Side-chain replacements in a minibinder against a DUF2695 domain-containing protein

The target was a DUF2695 domain-containing protein, with the sequence: MPESSIDTEVETWLRDVAADLTEPRPHECLLCFVRRMLEEFGCRTTLRFAVRYRDLRAPRAVGLERRLGDKGGFCDCEIFMNGWSAARHLWTPEVAVERDGWTEVLEESEPPASMPDCTGVRCGSTQPCTLWEPRRRW

The starting minibinder had the sequence: SDDDDDDEFYSALLNVYRRKARAFRASSSSSSSSSSSSAAALEDELDAMAKAIEKYAKARRRS

Predicted complex (target, then binder):
Amino acid sequence: MPESSIDTEVETWLRDVAADLTEPRPHECLLCFVRRMLEEFGCRTTLRFAVRYRDLRAPRAVGLERRLGDKGGFCDCEIFMNGWSAARHLWTPEVAVERDGWTEVLEESEPPASMPDCTGVRCGSTQPCTLWEPRRRW
Amino acid sequence: SDDDDDDEFYSALLNVYRRKARAFRASSSSSSSSSSSSAAALEDELDAMAKAIEKYAKARRRS
């Protein structure tokens, strides 16, 4: 049924572009990739994007899921909820005023709304780039 | 419009996506066997395809 040349061309294009949309960029670190995938596609309570990164960029990192779980990352979103946060220099500044010798915090320092472009990692690495820092363990 | 009629590639993209989505729905409803991991992978593929089509539509409006 789908034997026309346009249908074949379209299926090939669609498959290739869809695969490209779900691939890490050159030198993109694990965390920047997973963050970008979560923003586009959401989380399904699995490590599907972390595993995809491993399979495409670091196939020998067979302990990745265990290492993420050690930091409380049992799905892609938990990697950021429990494991890593944006590096402190990226956070918004605290806004405070003084009143009669008392400091009142009007706005607390918060993580950035959006991350800058990945600063890169070496080929085969599953380490975060410099935009990320480990959360303090409980 | 003549411009819309000339974009045969875009019409084919939409048709392919609709066909795959229909096949996913049929597979999900009739599949009582253990192919749940297969269904999750297909749903992810459909999401990526929808995003690809969206990007194509944006690009063709700019050209």

All structures and outcomes here were computed predictions, and none was measured in an assay.

Modelling A52R, in the binder's second helix, suggested far poorer binding to the target. A52 had rested against target V17, and with arginine there the binder could not be placed reliably. A long, charged side chain probably did not fit where a methyl group had met a nonpolar surface. The starting design remained the parent sequence.

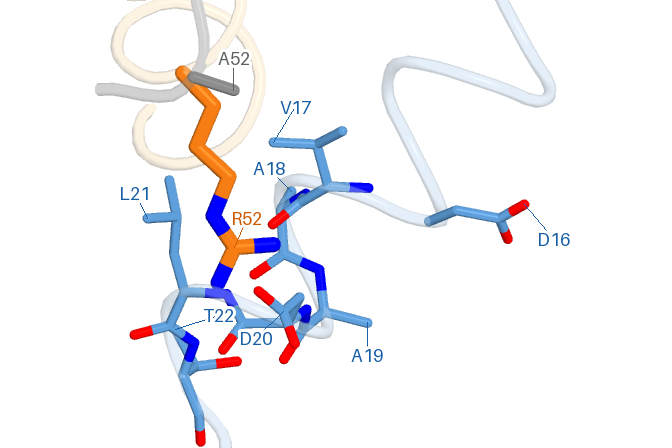
A52R laid onto the parent's pose near target V17, A18 and L21, with the old side chain gray, the new one orange and target residues blue. Each close-up shows one of several predicted models, with close polar atoms joined by dashes; the description keeps to bonds found in a majority of the models.

The predicted outcome for I53M, also in the second helix, was a large loss against the parent sequence. I53 had touched target L14, and the variant had no dependable binding pose. Both side chains were hydrophobic, so isoleucine's compact, branched shape may have mattered.

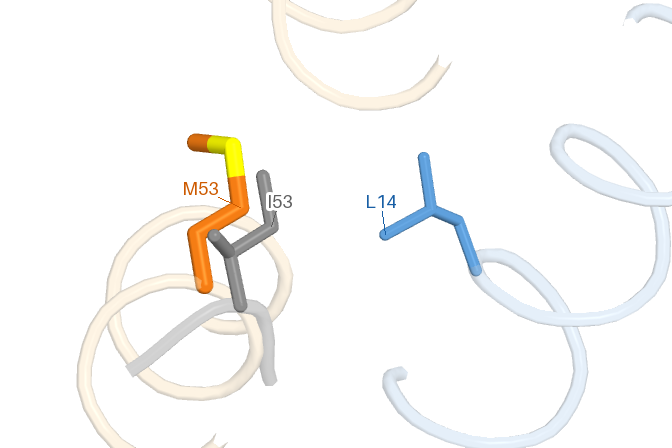
I53M beside target L14.

Versus the parent sequence, D47I in the second helix was predicted to bind about equally well. Isoleucine kept the contact with target F41 but gave up a salt bridge to target R44, while binder F9 gained a contact with target I6. Nonpolar packing may have offset the lost charge pair. D47 stayed.

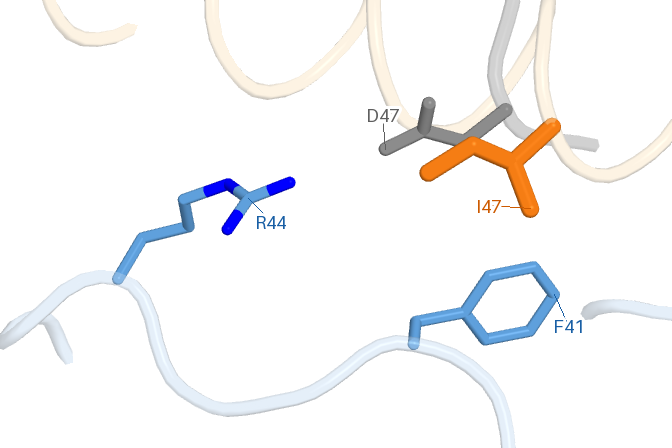
D47I with target F41 and R44.

The binder with A12I, in the first helix, was computed to underperform the parent sequence by a wide margin. A12 had sat against target V10, and no reliable complex emerged with isoleucine. The helices likely approached too closely there to admit a bulkier group.

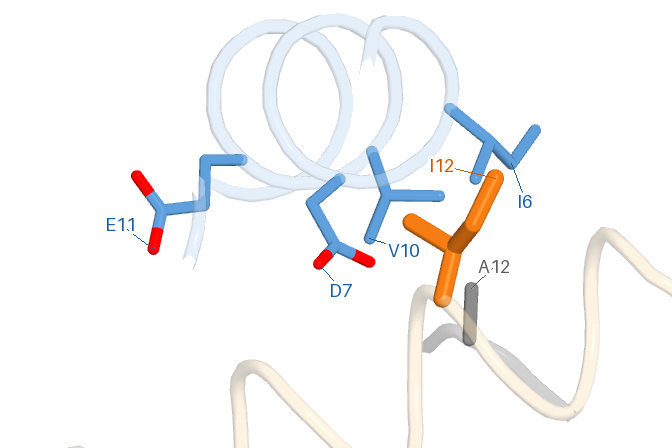
A12I laid onto the parent's pose near target I6, D7, V10 and E11.

E8R in the first helix produced tighter predicted binding than the parent sequence. Both side chains touched target I6, so the contacts did not explain the gain. A positive charge may have better suited the acidic stretch around target D7, E9 and E11. E8R was carried forward.

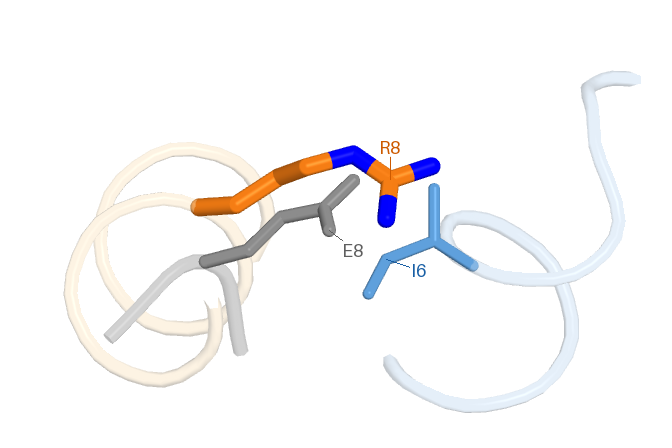
E8R beside target I6.

Modelling E43R, in the second helix, suggested essentially unchanged binding. A salt bridge to target R44 became a close approach of two positive charges, although the side chains still packed together. That bridge apparently contributed little, as is common for charge pairs exposed to water. The replacement was not kept.

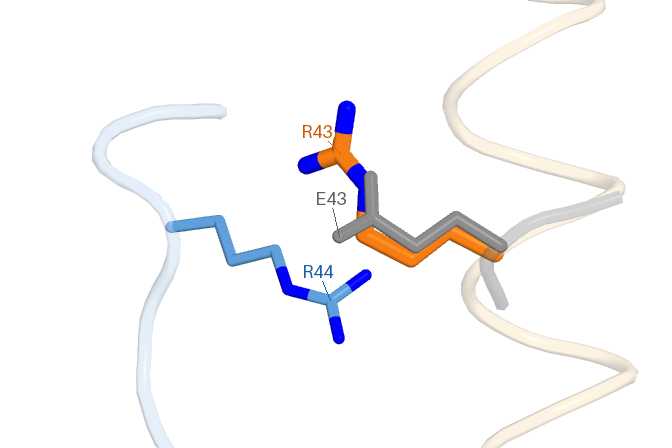
E43R beside target R44.

The computed outcome for K55R in the second helix, with the parent sequence as the comparison, was a wash. Like lysine, arginine lay against target L21 and paired with target E40, and binder A52 gained a contact with target W13. Either long, positive side chain seemed adequate, and K55 stayed.

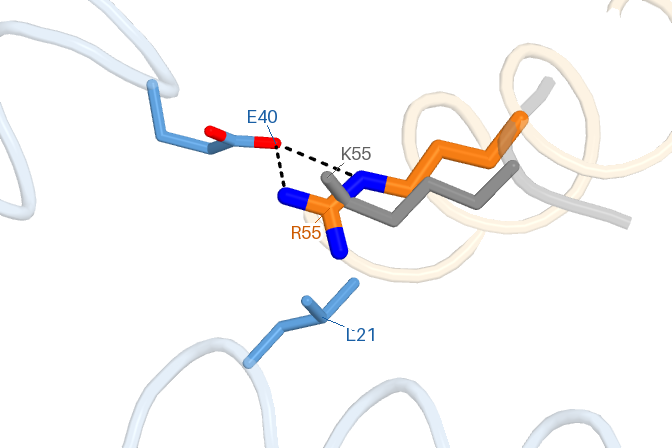
K55R with target L21 and E40.

Versus the parent sequence, a variant combining K20R, K55R and Y56W was predicted to bind worse. In the first helix, K20 had formed a salt bridge with target E11, whereas R20 sat near the like-charged target R15. R55 kept lysine's partners and W56 still met target W13, but binder V16 lost target V10. Since K55R alone had been neutral, suspicion fell on the other two replacements, though neither was isolated. None was kept.

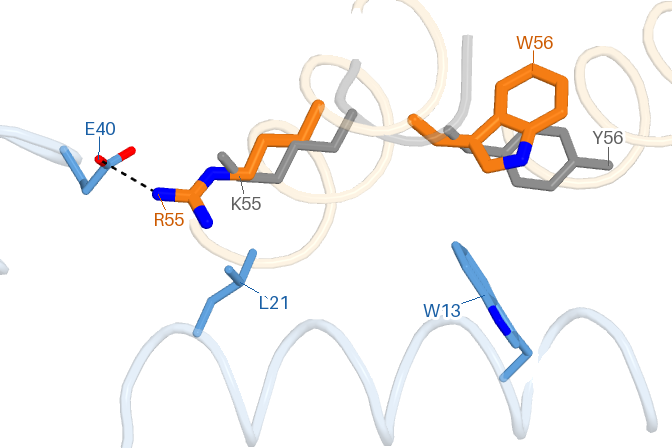
K55R and Y56W with target W13, L21 and E40.

M49I in the second helix produced looser predicted binding than the parent sequence. Isoleucine still touched target L14, but the surrounding contacts shifted. Binder V16, A48 and K51 lost target V10, A18 and L21, respectively, while binder D47 gained target F41 and binder A52 gained target W13. Branching close to the backbone may have disturbed how the helices sat.

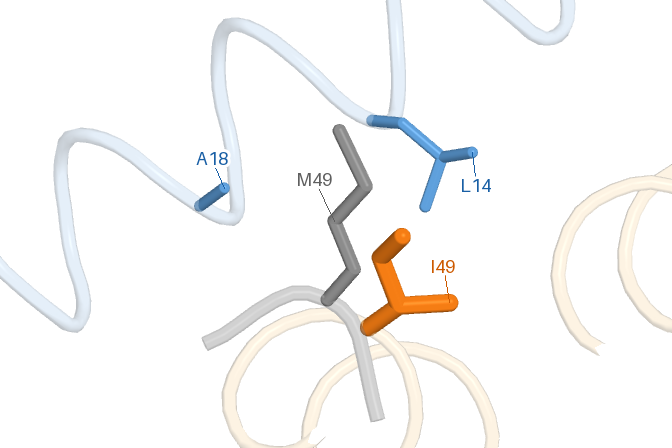
M49I with target L14 and A18.

Modelling A23R, E43R and A48Y together suggested better binding to the target. In the second helix, A48 had reached only target A18, whereas Y48 spanned target A18, T22, F41 and F49. Position 23 in the first helix made no lasting contact before or after, and R43 again lay near target R44. Binder A52 gained target W13, binder D44 lost its bridge to target R44, and binder I53 lost target L14. A ring filling a largely nonpolar patch was a plausible explanation, but no variant isolated A48Y. All three replacements entered the parent sequence.

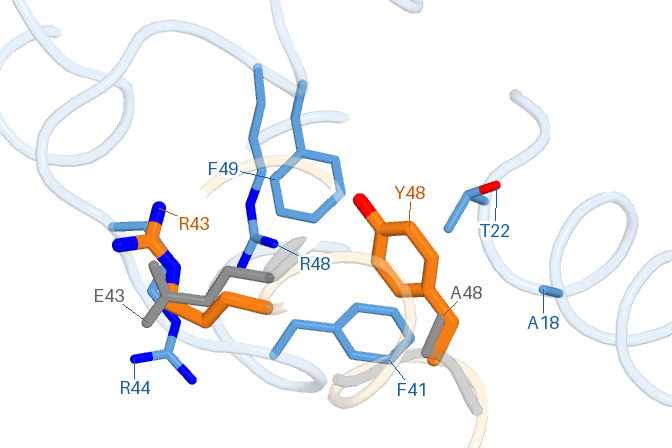
A48Y and E43R with target A18, T22, F41, R44, R48 and F49.

The predicted outcome for Y56R, late in the second helix, was a large loss against the parent sequence. Tyrosine had leaned on target W13, and the arginine variant could not be positioned with confidence. The target's indole ring seemed to favor an aromatic neighbor over a flexible, charged one.

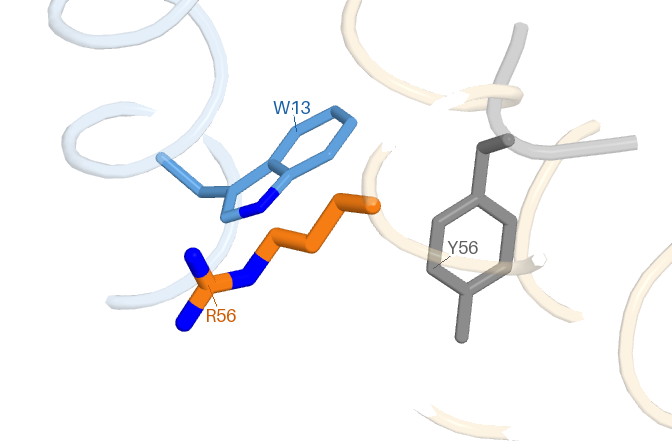
Y56R laid onto the parent's pose beside target W13.

Versus the parent sequence, the variant with V16R, Y48D and A52S was predicted to bind far worse, and it yielded no trustworthy pose. Binder V16 had touched target V10 and E11, Y48 had covered the patch around target F41, and A52 had met target W13 and V17. Each replacement made a packing position more polar, which may have been the problem, but their effects could not be separated.

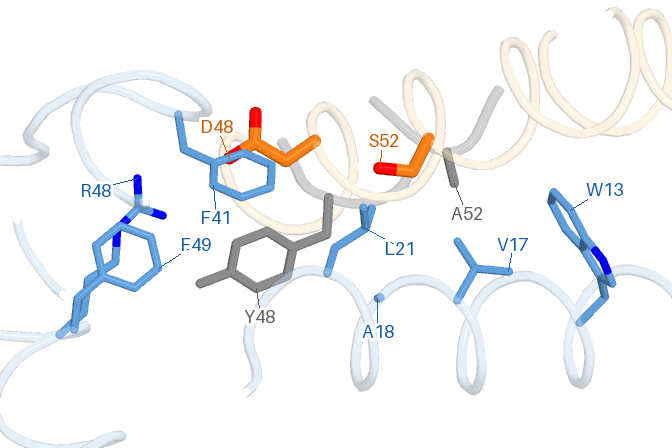
Y48D and A52S laid onto the parent's pose near target W13, V17, A18, F41 and F49.

The binder with V16R, R43K and D47E fell far short of the parent sequence in predicted binding, again with no reliable pose. R43 had lain against target R44, and D47 had bridged to target R44 and R48. Those two replacements preserved charge, making the arginine at position 16, beside target V10, the likelier cause. V16R was never tested alone, however.

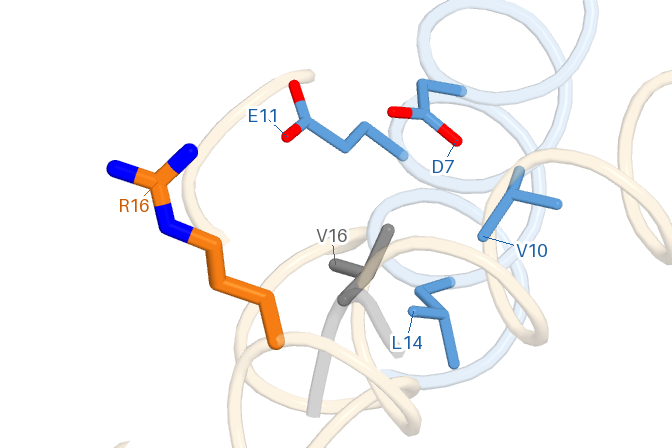
V16R laid onto the parent's pose near target D7, V10, E11 and L14.

R43Y, compared with the parent sequence, produced looser modelled binding. Tyrosine kept the packing against target R44 and removed the like-charge pairing, while binder A52 lost target W13. The local contacts did not account for the loss. Since glutamate and arginine had performed alike, this position may have preferred a flexible, charged side chain to a ring.

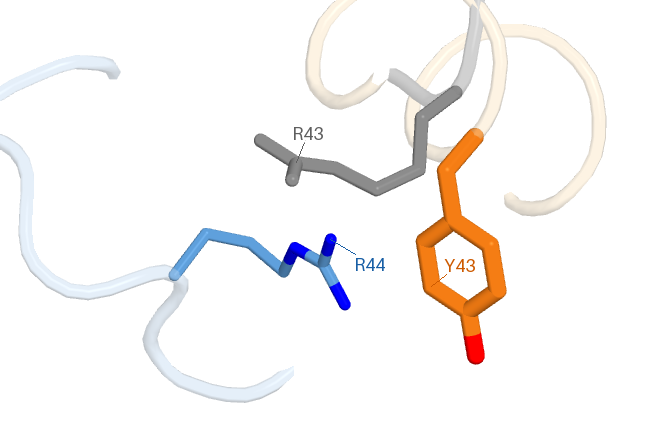
R43Y beside target R44.

Modelling M49D suggested better binding than the parent sequence. Aspartate touched target L14, just as methionine and isoleucine had, and no other contact changed. The contacts left the gain unexplained, particularly as a carboxylate is an unusual partner for leucine. M49D was carried forward.

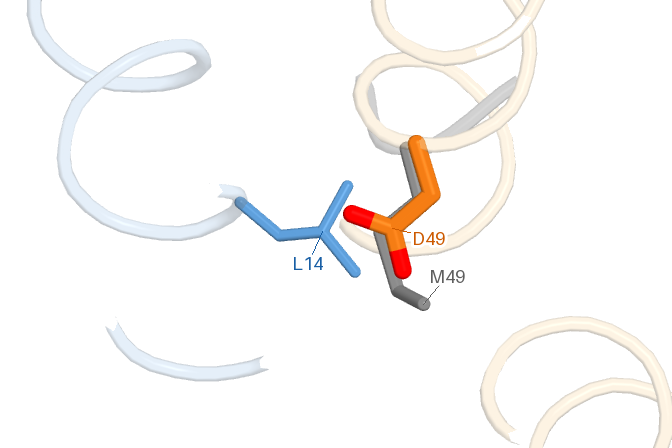
M49D beside target L14.

The computed outcome for S36L, early in the second helix, was a wash against the parent sequence. Neither serine nor leucine made a persistent target contact, so the added hydrophobic surface presumably had nothing to engage. S36 stayed.

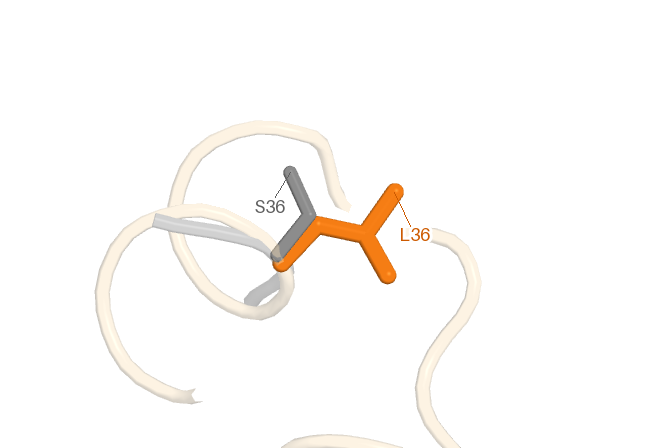
S36L, with no target residue near enough to be drawn.

Versus the parent sequence, A52F was predicted to bind worse. Phenylalanine kept target W13 and V17 and added target L14, and binder V16 gained target D7. However, binder F9, L13 and K51 lost target E9, W13 and L21, respectively. The ring probably wedged its neighbors away, consistent with the limited room inferred from A52R.

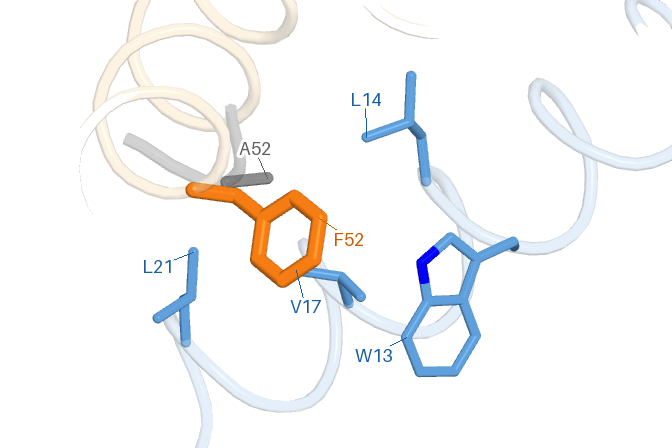
A52F with target W13, L14, V17 and L21.

The binder with Y56F roughly matched the parent sequence in predicted binding. The ring still met target W13, although binder Y48 lost target F49 and binder K51 lost target F41. Taken with Y56R, this suggested that the ring mattered more than its hydroxyl. Y56 was retained.

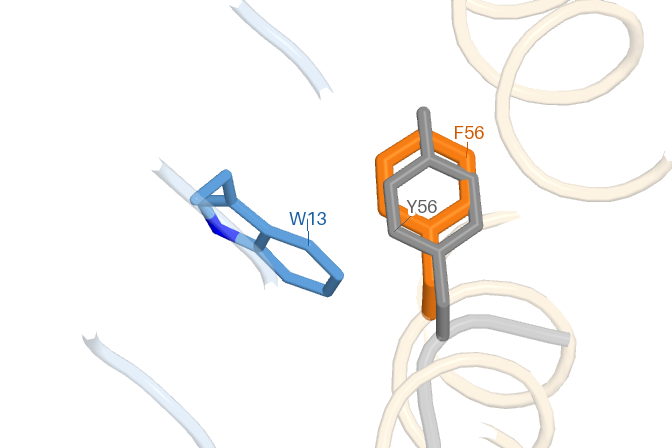
Y56F beside target W13.

The best design carried E8R, A23R, E43R, A48Y and M49D. It had a confidently modelled interface and was predicted to bind far better than the start.

Its sequence was: SDDDDDDRFYSALLNVYRRKARRFRASSSSSSSSSSSSAAALRDELDYDAKAIEKYAKARRRS

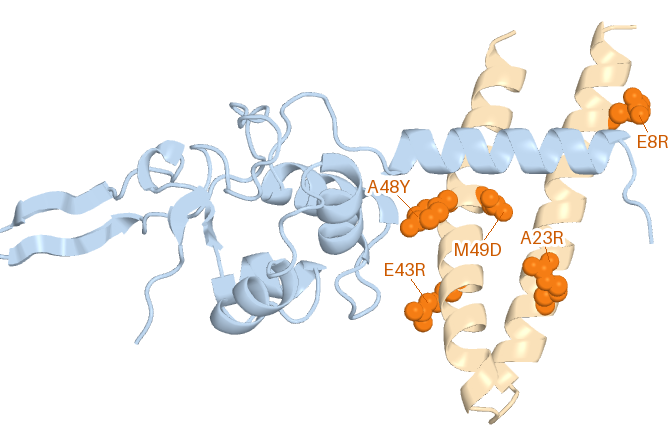
The whole final complex, with the target pale blue, the binder pale orange and side chains that differ from the start as orange spheres.

Overall, the predictions favored two binder helices covering the target's nonpolar strip of V10, W13, L14 and V17. The first helix supplied hydrophobic F9, L13 and V16, and the second supplied A52 and a tyrosine or phenylalanine at 56. Small alanines were preferred at binder positions 12 and 52, and isoleucine over methionine at 53. Binder Y48, introduced alongside other replacements, extended the packing to target T22, F41 and F49.

Around this core, the favored design paired binder R19 with target D7, binder K51 with target E40, and binder D44 and D47 with the target's R44/R48 patch, although single bridges to target R44 appeared dispensable. Lysine or arginine served at binder position 55. Arginine at 8 and aspartate at 49 improved predicted binding for reasons the contacts did not reveal. The predictions argued against bulk at binder positions 12 and 52, arginine at 56, tyrosine at 43, isoleucine at 49 and, less certainly, arginine at 16.